The target is a peptidyl-prolyl cis-trans isomerase, an enzyme that speeds rotation about the peptide bond preceding proline. The site is a pocket of aromatic and aliphatic side chains, rimmed by loops.

Target sequence: MSFGQRDYDRTKPEIDFPGETPPTELVVEDLIEGSGPAVEAGSRVQVHYVGVAWSTGEEFDASWNRGTPLPLTVGVGQVIAGWDQGLLGMKVGGRRRLEIPPHLGYGARGAGSAIGPNETLIFVCDLVSVD

The binder is a nanobody, which starts as: QVQLQESGGGLVQPGGSLRLSCAASGSTLGIYNMGWYRQDPGKGRELVALINFDGITKYAGSVKGRFTISRDNAKNTVYLEMSSLKPEDTAVYYCNAKQPKYGPLLEDFWGQGTQVTVSS

Residues are numbered sequentially along each chain, not by an antibody scheme. All structures and effects here are computational predictions, untested by experiment.

At the start, the binder's CDR3 places P104 among target Y49, L70, V79 and W83, while its backbone hydrogen-bonds to target D61, Q78, I80 and Y106. Every mutation is made in the binder, on the best design so far, called the incumbent.

Q: What does Y32L, in CDR1, do to the starting design?

A: It is predicted to improve binding, and the variant becomes the incumbent. Tyrosine only grazes target R109, whereas leucine packs against target Y106, suggesting that the smaller side chain fits this rim better. Binder Y102 also gains contact with target R66.

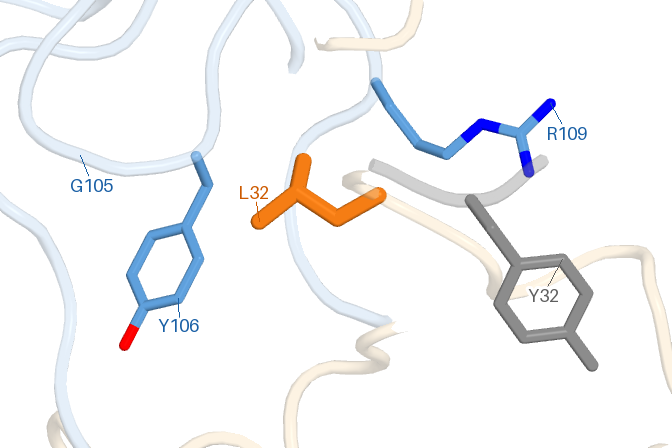
Y32L, with the old side chain gray, the new one orange, and target G105, Y106 and R109 blue. Dashes in these pictures mark polar contacts in a single prediction; only those that persist from model to model count as bonds in the text.

Q: How does P104Y, in CDR3, fare?

A: Predicted affinity is far lower. Proline sits in the hydrophobic pocket and shares a backbone hydrogen bond with target I80. The variant cannot be placed reliably, so its contacts are unknown, but tyrosine plausibly crowds the pocket and loosens the loop.

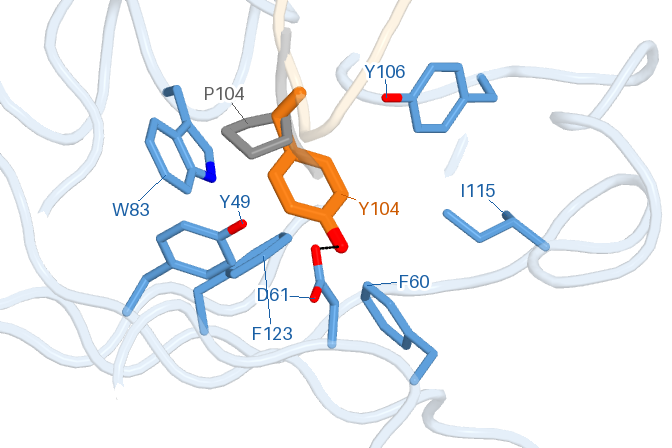
P104Y among target Y49, F60, W83, Y106 and F123.

Q: What follows from F53Q and D54T in CDR2?

A: The pair is predicted to diminish binding. Phenylalanine's packing against target R109 gives way to glutamine brushing target G107 and A108, and threonine loses aspartate's hydrogen bond to the A108 backbone. CDR3 also loses contacts with target R66 and D61. Either mutation could be responsible.

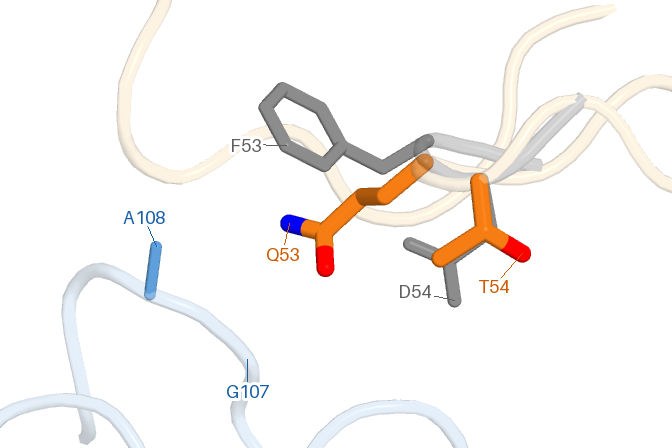
F53Q and D54T near target G107 and A108, with the old binder laid onto the new pose.

Q: Suppose G30Y and I31Q in CDR1 accompany G103Y in CDR3. What happens?

A: They are predicted to impair binding severely, and no dependable pose emerges. In the incumbent, binder G30 grazes target R109, I31 bonds to it through the backbone, and G103 bonds likewise to target D61 and Y106. That close approach at 103 may leave no room for tyrosine, though the mutations cannot be separated.

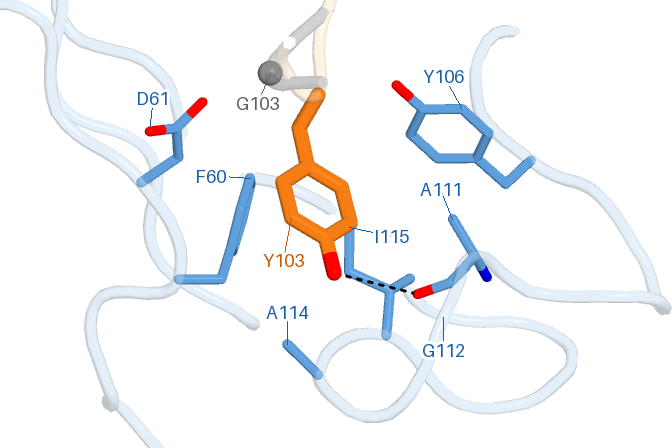
G103Y beside target F60, D61, Y106 and I115.

Q: What about G30N alone?

A: Predicted affinity is about the same, and the incumbent stays. Asparagine, like glycine, only skims target R109, so this peripheral position seems to have room for a modest side chain.

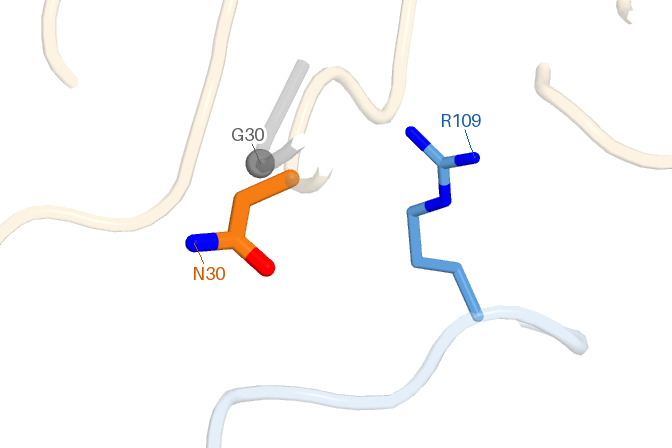
G30N beside target R109.

Q: How do L32F in CDR1 and L105Y in CDR3 act together?

A: Predicted affinity is much lower, with no trustworthy placement. Binder L32 rests against target Y106, and binder L105 against target L70 and Q78. An aromatic ring may be too bulky at either position or both.

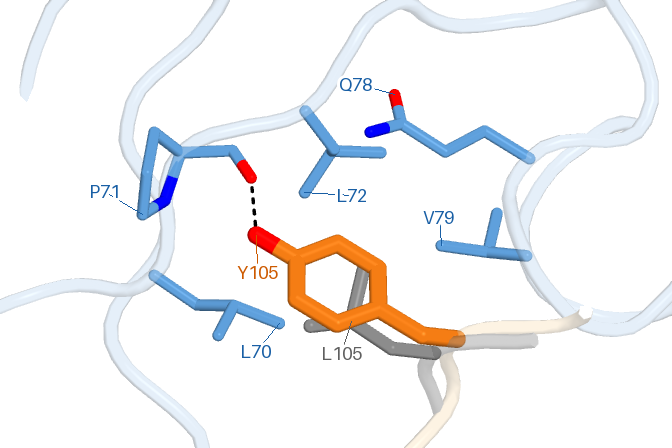
L105Y near target L70, Q78 and V79.

Q: What is the effect of G30A with L105I?

A: Predicted binding is essentially unchanged, so neither is kept. Alanine still grazes target R109, and isoleucine preserves the packing against target L70 and Q78, as suits a hydrophobic side chain of leucine's size.

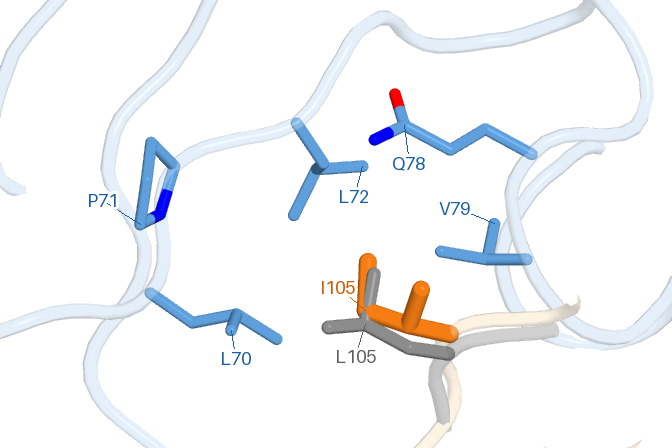
L105I near target L70, Q78 and V79.

Q: What comes of L29S, K58R and K98S, one in each CDR?

A: They are predicted to boost binding greatly, giving a new incumbent. Where lysine 58 has no stable contact, arginine forms a salt bridge with target D84, lies against target G75 and hydrogen-bonds to its backbone. Its broad, charged tip suits such double duty. Serine 29 keeps the backbone bond to target R109, while serine 98 gives up a faint touch on target G77.

Binder Y37 and N52 also gain hydrogen bonds to the backbones of target V76 and H103, respectively, although binder R71 comes near the like-charged target R109. Arginine 58 is an attractive explanation, but no variant isolates it.

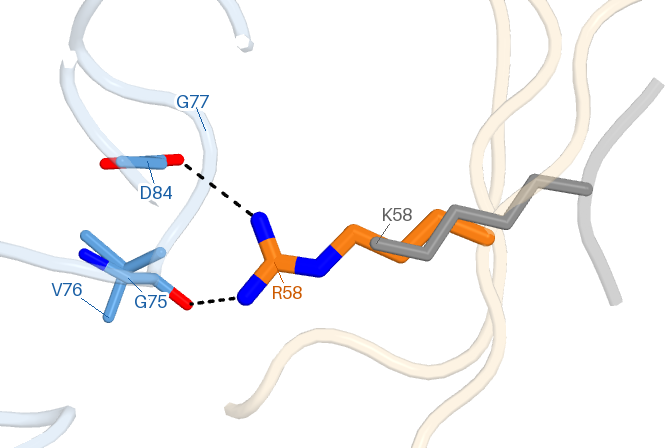
K58R with target G75, V76, G77 and D84.

Q: How does the incumbent respond to G30Y, I31V and L105M?

A: Predicted affinity is far lower. Tyrosine brushes target R109, G110 and G112, valine keeps the backbone bond to R109, and methionine packs against target L70 and Q78 as leucine does. These contacts explain little, though elsewhere binder R58 loses its bond to target G75, and binder Y102 its packing with target R66.

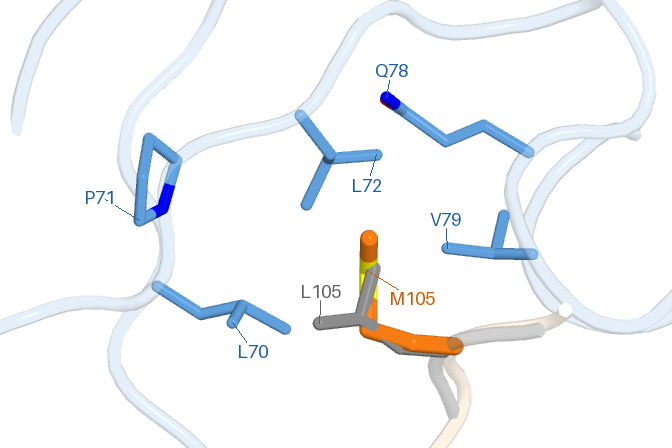
L105M near target L70, Q78 and V79.

Q: What does P104R do in CDR3?

A: It is predicted to diminish binding sharply, leaving no reliable pose. A long, charged side chain probably suits the pocket around target Y49 and W83 far less than proline's compact, nonpolar ring.

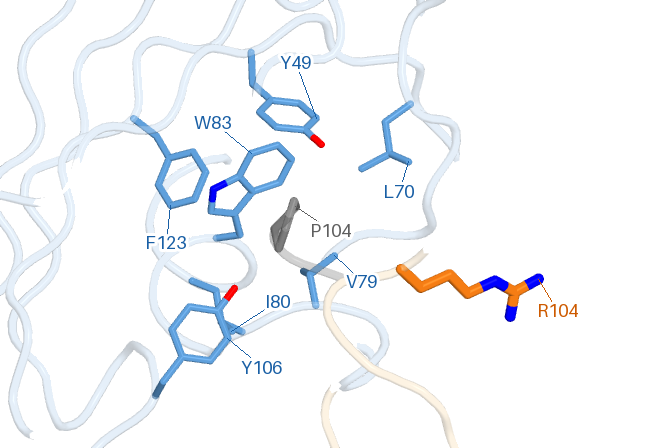
P104R laid onto the earlier design's pose, among target Y49, I80, W83 and F123.

Q: And P100A, in the same loop?

A: This mutation is predicted to impair binding greatly. Proline packs against target Y106 and A111, but alanine reaches only Y106. Binder L32 and F53 gain some packing, yet binder S29, Y37 and R58 lose their hydrogen bonds to the target. Such scattered losses suggest that the rigid proline helps seat the whole nanobody.

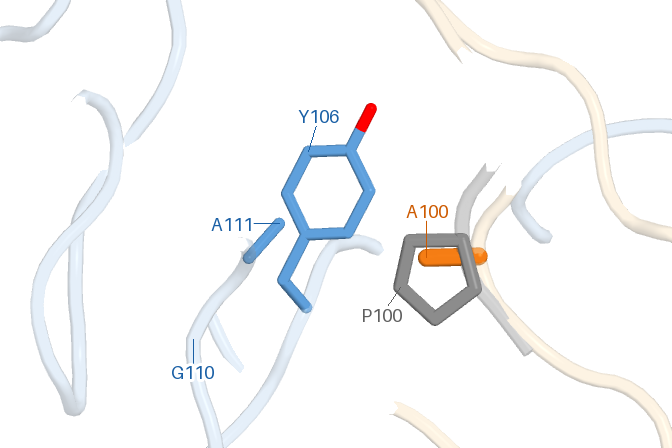
P100A beside target Y106, G110 and A111.

Q: What results from T57P in CDR2 and D108S in CDR3?

A: Predicted affinity is higher, and both pass into the incumbent. Neither position contacts the target steadily before or after, so the effect is presumably indirect, perhaps through loop shape. Binder R58 now packs against target D84 and binder P104 reaches target F123, while binder L105 eases away from target L70.

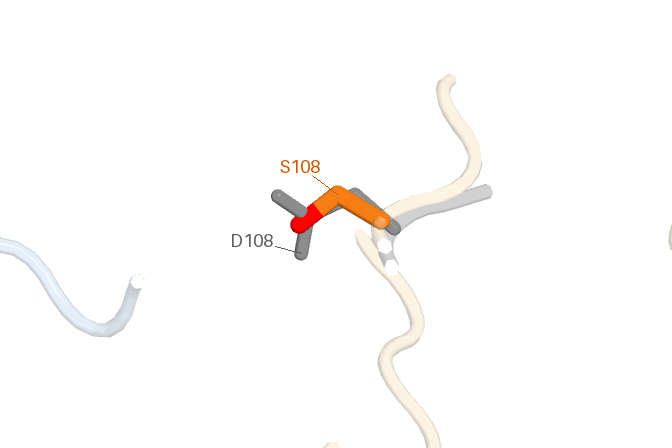
D108S, with no target residue close enough to be drawn.

Q: How does a variant with L32F, P104L and L105A compare?

A: Its predicted affinity is much lower, and its pose is uncertain. It alters the leucine against target Y106, the proline in the pocket and a leucine lightly touching the rim. Hydrophobicity alone may not replace proline's shape, but the accompanying mutations cloud that inference.

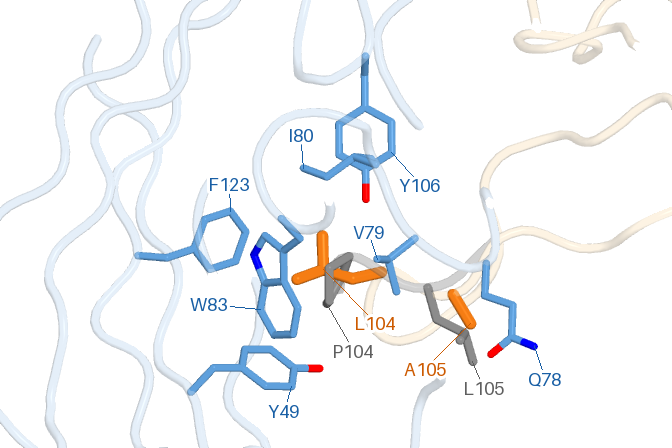
P104L and L105A among target Y49, Q78, V79, W83 and F123.

Q: What happens with L32N alone?

A: It is predicted to diminish binding. Asparagine trades leucine's packing against target Y106 for a hydrogen bond to that residue's backbone, and binder R71 no longer sits near target R109. Apparently neither the new bond nor the eased repulsion repays the lost nonpolar contact.

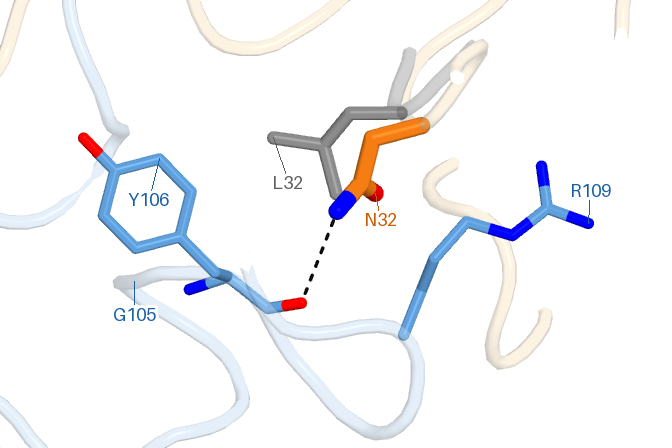
L32N beside target G105, Y106 and R109.

Q: Where do S29E, L32W and L105F lead?

A: Together they are predicted to impair binding severely. Glutamate keeps the backbone bond to target R109, tryptophan packs against target G107 as well as Y106, and phenylalanine firms up contact with target L70 and Q78. Binder N52 loses its bond to target H103. The contacts hardly explain so large a drop, though the larger rings may strain the fit.

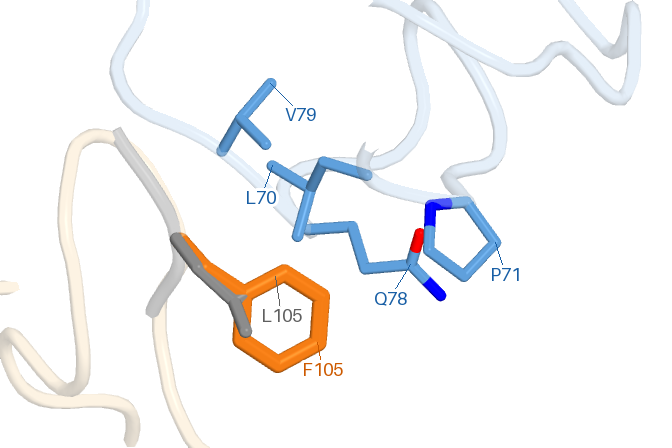
L105F near target L70, P71, Q78 and V79.

Q: What do L50N, F53E and D54G do in CDR2?

A: Predicted affinity is far lower. Asparagine loses a light touch on target G77, and glycine loses aspartate's bond to target A108. Glutamate still packs against target R109 and adds bonds to the A108 and R109 backbones, while binder L105 regains target L70. These gains seem outweighed, as binder I31 also loses its bond to target R109, and binder R58 its bond to target G75 and packing with target D84.

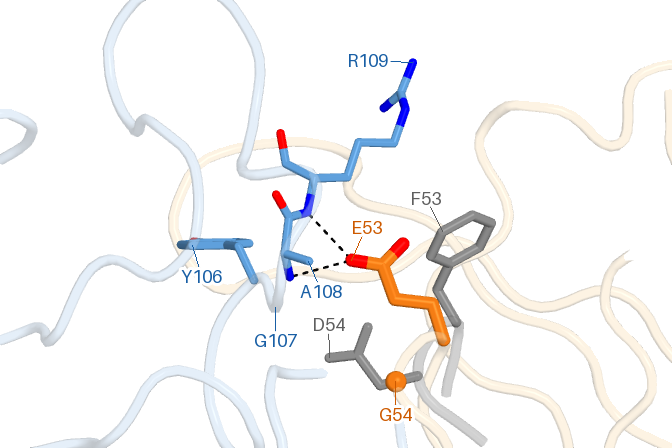
F53E and D54G beside target Y106, G107, A108 and R109.

The best design carries L29S, Y32L, T57P, K58R, K98S and D108S. Its interface is confidently modelled, and its predicted affinity is far higher than at the start.

Final sequence: QVQLQESGGGLVQPGGSLRLSCAASGSTSGILNMGWYRQDPGKGRELVALINFDGIPRYAGSVKGRFTISRDNAKNTVYLEMSSLKPEDTAVYYCNASQPKYGPLLESFWGQGTQVTVSS

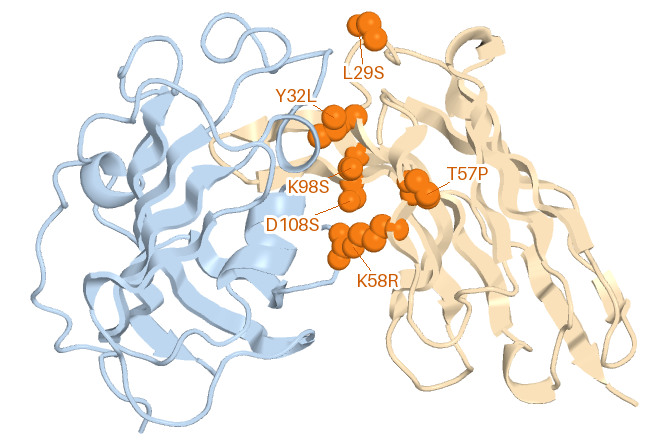
The final complex, with the target pale blue, the binder pale orange and side chains that differ from the start as orange spheres.

For this target, the predictions favor a CDR3 with proline at 104 in the hydrophobic pocket, proline at 100 against target Y106 and A111, and backbone hydrogen bonds from binder G103 and L106. On the rim they favor medium aliphatic side chains: leucine at binder position 32, and leucine or isoleucine at 105. In CDR2 they favor keeping F53 and D54 against target R109 and A108, and arginine at 58 facing target D84, although that arginine, like P57 and the new serines, is supported only in combination.

Binder position 30 tolerates glycine, alanine or asparagine. The predictions argue against replacing either CDR3 proline, putting a polar residue such as asparagine at 32, or adopting combinations that bring aromatic bulk to 30, 32, 103 or 105. A new contact appears to help little when established ones are lost in exchange.